Variants of a minibinder against phosphopantetheine adenylyltransferase

The starting design is a 63-residue minibinder that rests its first and third helices against phosphopantetheine adenylyltransferase from Listeria welshimeri serovar 6b. All structures and binding outcomes here are computed rather than measured.

Target sequence: MGNKIAVIPGTFDPITNGHLDIIERAAKIFDVLYVAVLNNSSKKPLFTVEERMEMIKQVTAHLPNVAVESASGLTVDYAAKRGATAIVRGLRAVSDFEYEMQIASMNRTLNAEIETFFVMTNTKYSFLSSSMVKEVAQYQGDISELVPEMVNRAIQVKFNK

Starting binder sequence: QPYYYDTDEVNYFRIALDYVKEWKKSGMSGKEYKAYMKKYFKEEGGDPLALNYVNALIDILEQ

Predicted structure:
Amino acid sequence: MGNKIAVIPGTFDPITNGHLDIIERAAKIFDVLYVAVLNNSSKKPLFTVEERMEMIKQVTAHLPNVAVESASGLTVDYAAKRGATAIVRGLRAVSDFEYEMQIASMNRTLNAEIETFFVMTNTKYSFLSSSMVKEVAQYQGDISELVPEMVNRAIQVKFNK
Amino acid sequence: QPYYYDTDEVNYFRIALDYVKEWKKSGMSGKEYKAYMKKYFKEEGGDPLALNYVNALIDILEQ
């Protein structure tokens, strides 16, 4: 009967409709859902952490139990700090399930109170990644069905300016 | 052809597993290798998430 708290980690550079599908489905299951934007300083992301967080906040504004934060360090430690008992990850057709199982196993070894739950993505997003979105947009392809409309506009500004 | 899956947590974990293999070959203690990796990643601009995984895996394996 406790308060069911989960974390969805990711780089979200940018958030896609595949991510949003998983977030919306997890938001129906858990009492509180933290969308944790991973802050990696060594890569050159298309969007800053602040830009990514703002986009996620806007596209999840209809979900009152979703909070958006940046996180550094191990996802399992962040989850524990928030009192989460669950890490939620999306599985796509292109996911490397062996590595996903190893990460889940490592996290359980580090903190046995936190379980990893996998959510199968909608089949229409089975090949969708932030990297695919950026690649399609870089070659001026139409991404309007792959990302929320405000994200599409933000990408157009980055590549067309 | 590398069809890059993405730059998310799975990719950083994969990188970390490769470094753990190198640690086992090196003969260094976990403490020595963590110090080496901290310096190496700082100098080479390595990703902090991958380094976090290296350190966590070493800690688990030394227990």
């Amino acid at each position: 009967m406790g308060n069911k708290i989960a974390v969805i980690p990711g780089t979200f550079d940018p958030i896609t409709n595949g991510h949003l599908d998983i977030i919306e489905r997890a938001a129906k299951i858990f009492d509180v859902l933290y969308v944790a934007v991973l802050n990696n300083s060594s890569k050159k992301p298309l969007f800053t952490v602040e830009e990514r967080m703002e986009m996620i906040k806007q596209v999840t504004a209809h979900l009152p139990n979703v909070a958006v934060e940046s996180a550094s360090g191990l996802t399992v430690d962040y989850a524990a700090k928030r009192g989460a008992t669950a890490i939620v990850r999306g599985l796509r057709a292109v996911s490397d399930f062996e590595y996903e199982m190893q990460i889940a196993s490592m996290n359980r070894t580090l903190n046995a109170e936190i379980e990893t739950f996998f959510v199968m993505t909608n089949t229409k997003y089975s090949f969708l990644s932030s990297s695919m979105v950026k690649e399609v947009a870089q070659y001026q392809g139409d991404i309007s069905e792959l990302v929320p409309e405000m994200v599409n506009r933000a990408i157009q500004v980055k590549f067309n300016k | 052809q590398p069809y890059y899956y993405d730059t998310d947590e799975v990719n950083y974990f994969r990188i970390a597993l490769d470094y753990v293999k190198e640690w086992k070959k090196s003969g260094m203690s976990g403490k020595e290798y963590k110090a080496y990796m901290k310096k190496y990643f700082k100098e080479e601009g390595g990703d902090p998430l991958a380094l976090n995984y290296v350190n966590a895996l070493i800690d688990i394996l030394e227990q």

On binder helix 1, Val10, Phe13, Arg14 and Leu17 gather around target Tyr99, while Glu9 forms a salt bridge with target Arg89. Binder Asp47 hydrogen-bonds to a target loop at Asn40 and Ser42. Helix 3 lays Tyr53, Ala56, Leu57 and Ile60 across a largely nonpolar patch of the target formed by Leu74, Met106, Thr109 and Leu110. Every edit is to the binder, and each variant is built from and compared with the best design so far, called the reference.

1. Asn52Asp puts a negative charge on helix 3, where the asparagine lies against target Gly73. With this edit introduced, the predicted affinity rises, and the variant becomes the reference. Asp52 now meets target Leu74, binder Ala56 and Tyr4 reach target Leu110 and Met132 respectively, and binder Glu9 loses a hydrogen bond to target Thr75. Since the two side chains are nearly the same size, the charge may help by subtly reseating the helix.

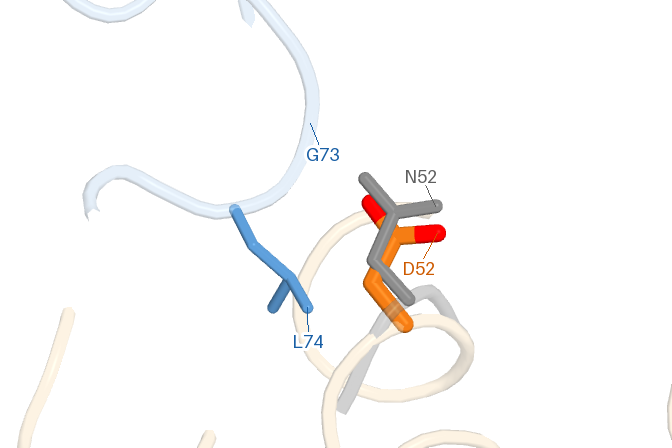
Asn52Asp, with the old side chain in gray, the new one in orange, and target Gly73 and Leu74 in blue. Each close-up shows one of several predicted models, with close polar atoms joined by dashes; the text follows the consensus of the predictions, so the two can differ.

2. Tyr5Ser/Ile15Val shrinks a loop tyrosine that touches target Phe127 and a helix 1 isoleucine with no lasting target contact. Put simply, the pair is predicted to make the binder stick far less tightly. No reliable bound arrangement emerges, and this variant alone cannot separate the two edits.

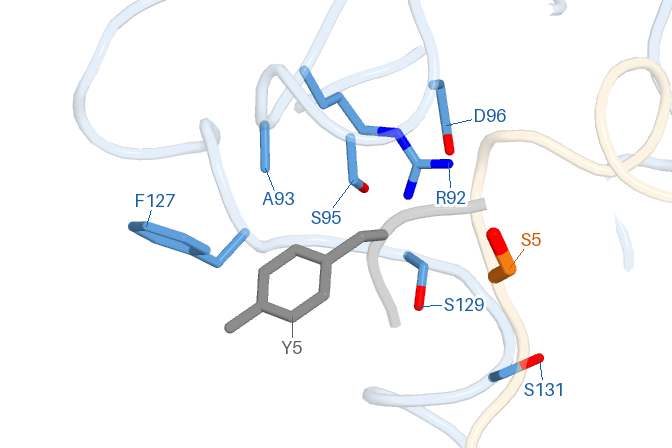
Tyr5Ser, with the variant laid onto the earlier design's pose, near target Arg92, Asp96, Phe127 and Ser129.

3. Ile15Val now comes alone, removing one methyl group from a side chain that makes no steady contact with the target. The binder is modified through this single edit, and its computed affinity falls sharply. Its position on the target is again uncertain. Ile15 may support the binder's own fold, and its loss could be enough to explain variant 2.

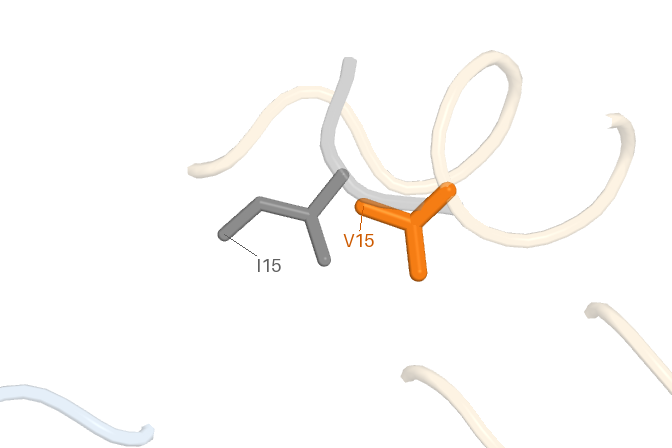
Ile15Val, with no target residue close enough to be drawn.

4. Leu57Trp enlarges a helix 3 side chain that rests on target Met106. The modelled interaction loses strength against the reference. Trp57 still meets that methionine and a few contacts form elsewhere, but binder Tyr4 and Ala56 let go of target Met132 and Leu110. The bulky indole probably shifts a helix that leucine allows to sit closely.

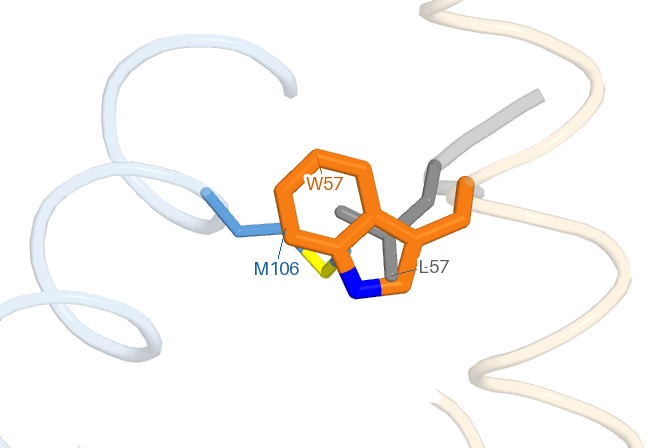
Leu57Trp beside target Met106.

5. Ile60Tyr places an aromatic ring near the end of helix 3, where isoleucine touches target Met106, Thr109 and Leu110. What it produces is weaker predicted binding. Tyr60 gains a hydrogen bond to target Ser105, but neither it nor binder Ala56 stays on target Leu110. The new polar contact seems a poor trade for a close nonpolar fit.

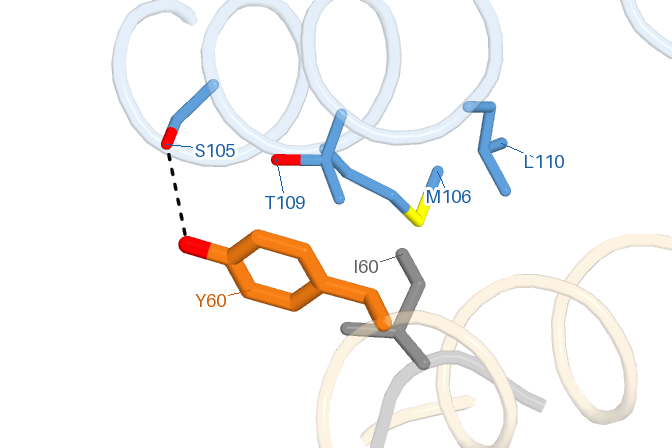
Ile60Tyr among target Ser105, Met106, Thr109 and Leu110.

6. Arg14Phe replaces a helix 1 arginine that lies against target Tyr99. This binder is predicted to underperform the reference by a wide margin. It settles into no dependable pose, so there is no evidence that the two rings stack. Arginine offers a flexible stem and a charged tip that can lie over an aromatic face, and either may matter here.

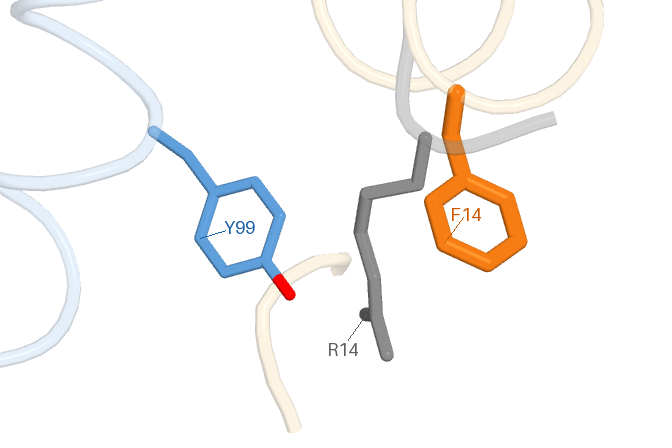
Arg14Phe beside target Tyr99.

7. Glu9Arg reverses the charge of a helix 1 residue that touches target Leu38 and, in the starting design, pairs with target Arg89. With the edit introduced, the expected affinity drops steeply. The binder cannot be placed with confidence, but repulsion from the target's nearby Arg89 and Arg92 is a likely cause.

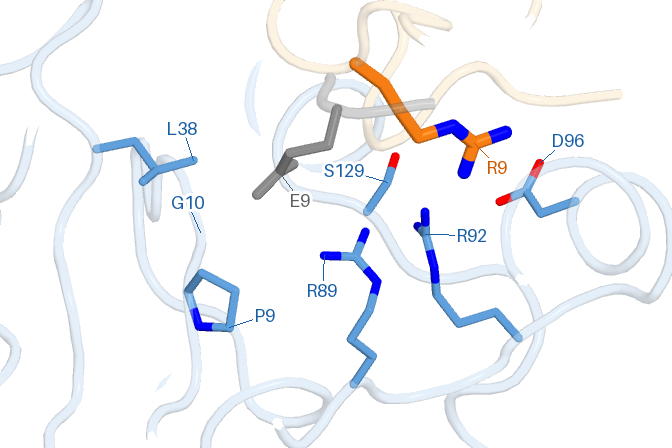
Glu9Arg, with the variant laid onto the earlier design's pose, near target Leu38, Arg89, Arg92 and Asp96.

8. Arg14Leu exchanges the arginine on target Tyr99 for a shorter, aliphatic side chain. Put simply, the binder is predicted to stick less tightly. The penalty is milder than with phenylalanine, though the pose is again unresolved. Nonpolar surface alone apparently does not replace arginine's reach or charge.

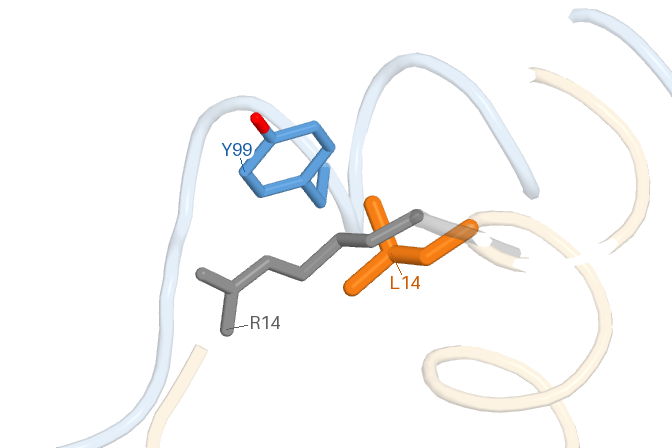
Arg14Leu beside target Tyr99.

9. Tyr5Ser/Ile58Val removes the ring that touches target Phe127 and trims a helix 3 isoleucine with no stable target contact. Modified in this way, the binder shows a large fall in computed affinity. No trustworthy pose is available to explain it. The loop contact, the binder's internal packing or both could be involved.

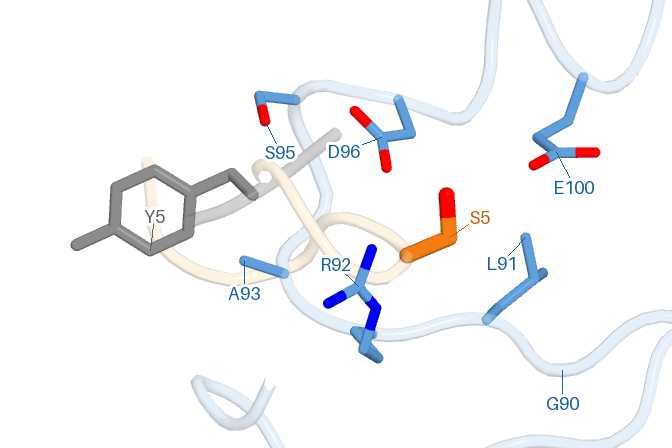
Tyr5Ser, with the variant laid onto the earlier design's pose, near target Arg92, Asp96 and Glu100.

10. Thr7Met/Gln63Met changes a loop threonine that grazes target Arg89, Arg92 and Glu100, along with the binder's last residue, which has no regular partner on the target. The predicted interaction loses much of its strength against the reference, and the binding geometry becomes uncertain. A long nonpolar side chain may suit the charged surroundings of position 7 poorly, but neither edit is tested alone.

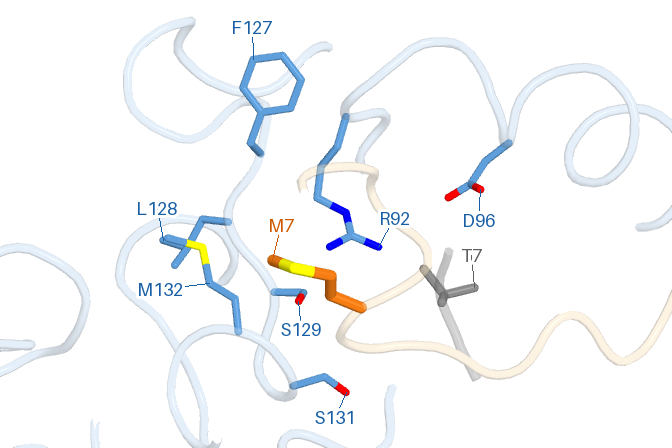
Thr7Met, with the variant laid onto the earlier design's pose, near target Arg92, Asp96, Phe127 and Ser129.

11. Tyr5Ser/Leu61Glu takes the tyrosine off target Phe127 and puts an acid in place of a helix 3 leucine that has no steady target contact. What the pair produces is tighter predicted binding, and both edits pass into the new reference. Ser5 hydrogen-bonds to target Asp96 and binder Asp6 meets target Ser129, while binder Tyr4 leaves target Met132. Glu61 finds no target partner, yet the other Ser5 pairings fare badly, so it may contribute through the binder's surface charge or fold. The gain belongs to the pair.

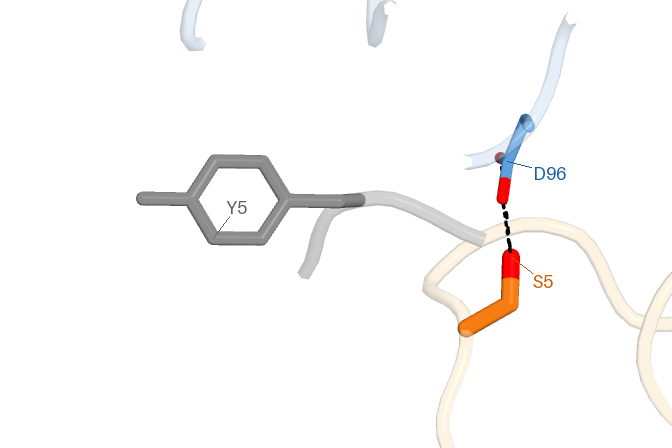
Tyr5Ser beside target Asp96, with the old binder laid onto the new pose.

12. Asp8Lys/Asp52Phe removes two acids: Asp8 on helix 1 touches target Thr11 and forms a salt bridge with target Lys43, and Asp52 lies against target Leu74. This binder is expected to fall far short of the reference. No convincing pose remains. Lys8 may repel the target lysine, and Phe52 may crowd a site that accommodates smaller polar residues, but their effects cannot be separated.

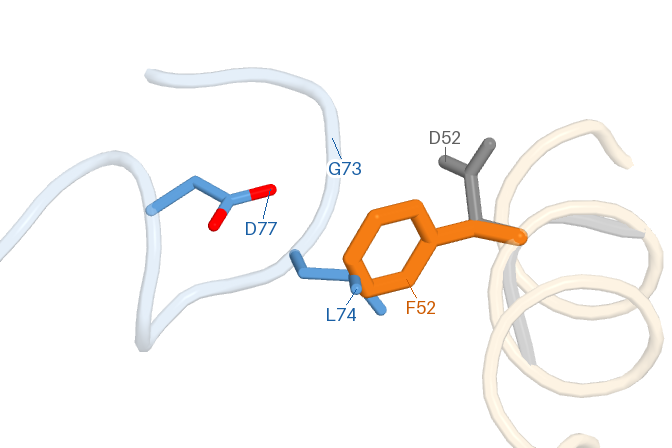
Asp52Phe, with the variant laid onto the earlier design's pose, near target Gly73, Leu74 and Asp77.

13. Tyr12Gln replaces a helix 1 ring that, in the reference, only brushes target Lys43. With glutamine introduced, the predicted affinity rises, and the edit is carried forward. Gln12 makes no lasting target contact, and binder Asp8 loses its salt bridge to target Lys43, so the contacts do not explain the gain.

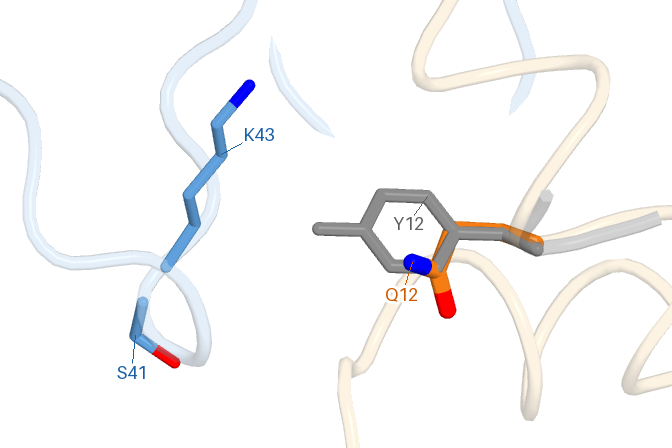
Tyr12Gln near target Ser41 and Lys43.

14. Leu17Thr/Ala56Val shortens a helix 1 leucine on target Tyr99 and enlarges a helix 3 alanine on target Leu110. Put simply, the modelled binder sticks less tightly. Thr17 only skims target Tyr99 and Gln102. Val56 touches target Met106 and Leu110, but binder Ile60 loses both, which suggests that valine displaces its neighbor. Either edit could account for the decline.

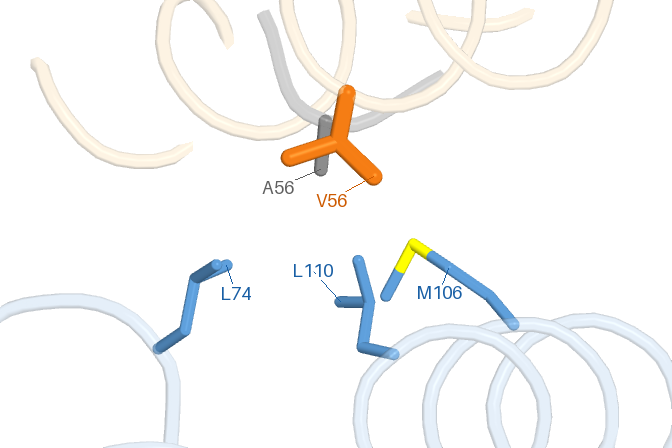
Ala56Val among target Leu74, Met106 and Leu110.

15. Ile60Glu brings a charge to the position that covers target Met106, Thr109 and Leu110. Through this edit, the binder's computed affinity falls a long way. Glu60 hydrogen-bonds to target Thr109 but leaves the methionine and leucine. As with tyrosine, a hydrogen bond apparently cannot repay lost nonpolar packing, and a carboxylate is also costly to shield from water.

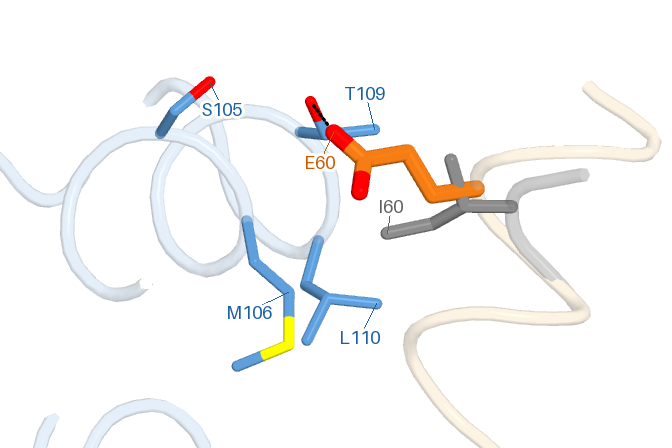
Ile60Glu among target Ser105, Met106, Thr109 and Leu110.

16. Tyr53Gln replaces the helix 3 ring that spans target Leu74 and Met106. The predicted interaction loses a great deal of strength against the reference. Gln53 scarcely reaches either residue, and the return of binder Asp8's salt bridge to target Lys43 does not compensate. The substitution that helps at position 12 probably hurts here because this ring covers nonpolar target surface.

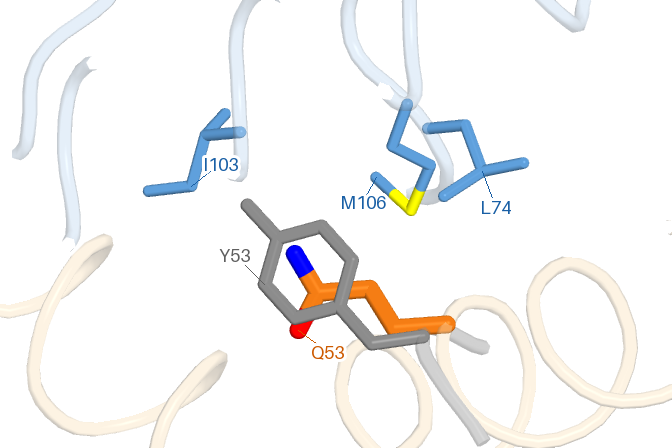
Tyr53Gln near target Leu74, Ile103 and Met106.

17. Ile58Val, on its own, trims the helix 3 isoleucine that lacks a steady target contact. What it produces is essentially unaltered predicted binding, and the reference keeps isoleucine. Val58 likewise stays off the target. The methyl group seems dispensable here, although the reference has changed since variant 9, so that loss cannot simply be assigned to Ser5.

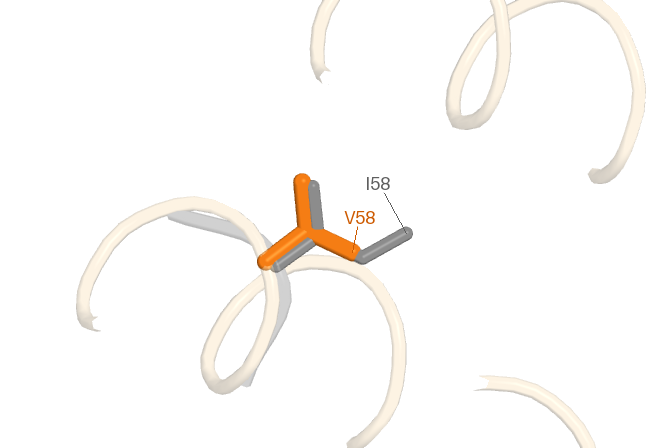
Ile58Val, with no target residue near enough to be drawn.

18. Thr7Gly/Arg14Val strips the side chain from a loop residue lightly touching target Arg89 and Glu100, and shortens the one lying on target Tyr99. This binder is predicted to underperform the reference. Val14 still meets the tyrosine, but Gly7 has no stable contact, binder Asp6 loses its salt bridge to target Arg92, and binder Val10 leaves target Asp96. The result fits a preference for arginine at position 14, though a more flexible loop could also contribute.

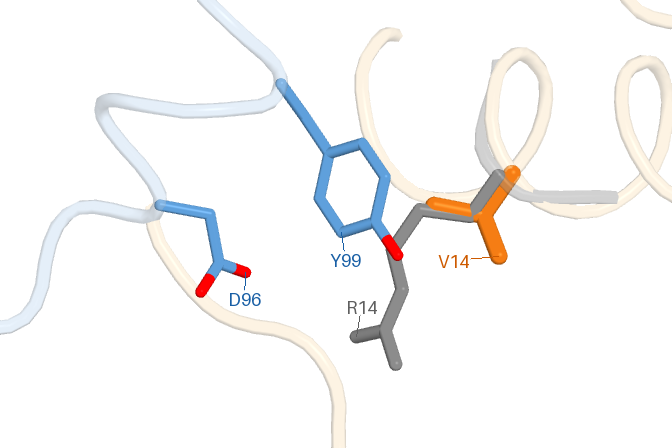
Arg14Val near target Asp96 and Tyr99.

The best design overall is variant 13, which carries Tyr5Ser/Tyr12Gln/Asn52Asp/Leu61Glu. Its predicted binding is far better than that of the start, and its interface is modelled with confidence.

Final binder sequence: QPYYSDTDEVNQFRIALDYVKEWKKSGMSGKEYKAYMKKYFKEEGGDPLALDYVNALIDIEEQ

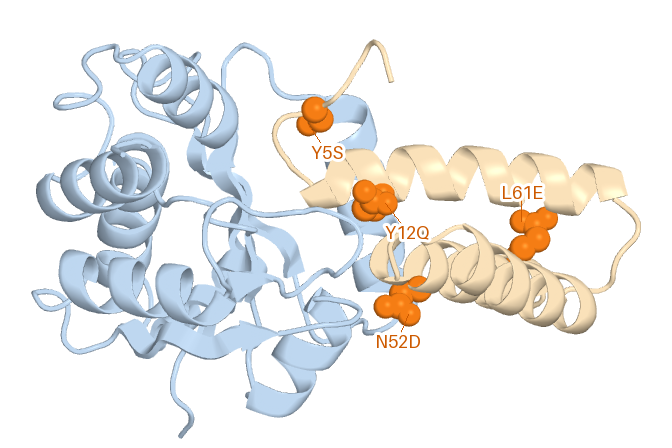
The final complex, with the target in pale blue, the binder in pale orange and the side chains that differ from the start as orange spheres.

The predictions favor a binder that covers the target's Leu74, Met106 and Leu110 with closely fitted nonpolar groups. On helix 3, that means an aromatic ring at 53, leucine rather than tryptophan at 57, isoleucine at 60 and probably a small residue at 56, with aspartate at 52 on the edge. Extra bulk on this patch is disfavored, as is trading its packing for a hydrogen bond.

On helix 1, the favored design keeps Val10, Arg14 and Leu17 around target Tyr99 and Phe13 against target Gln102 and Ile103, although positions 10 and 13 are never varied. Acids face the target's basic and polar groups: binder Glu9 and Asp6 pair with target Arg89 and Arg92, and binder Asp8 and Asp47 hydrogen-bond to target Asn40 and Ser42. Away from these main contacts, the predictions prefer a binder with Gln12, and with Ser5 accompanied by Glu61. They argue against a positive charge at 9, a nonpolar replacement for Arg14, and shortening Ile15, which matters even without a steady contact to the target.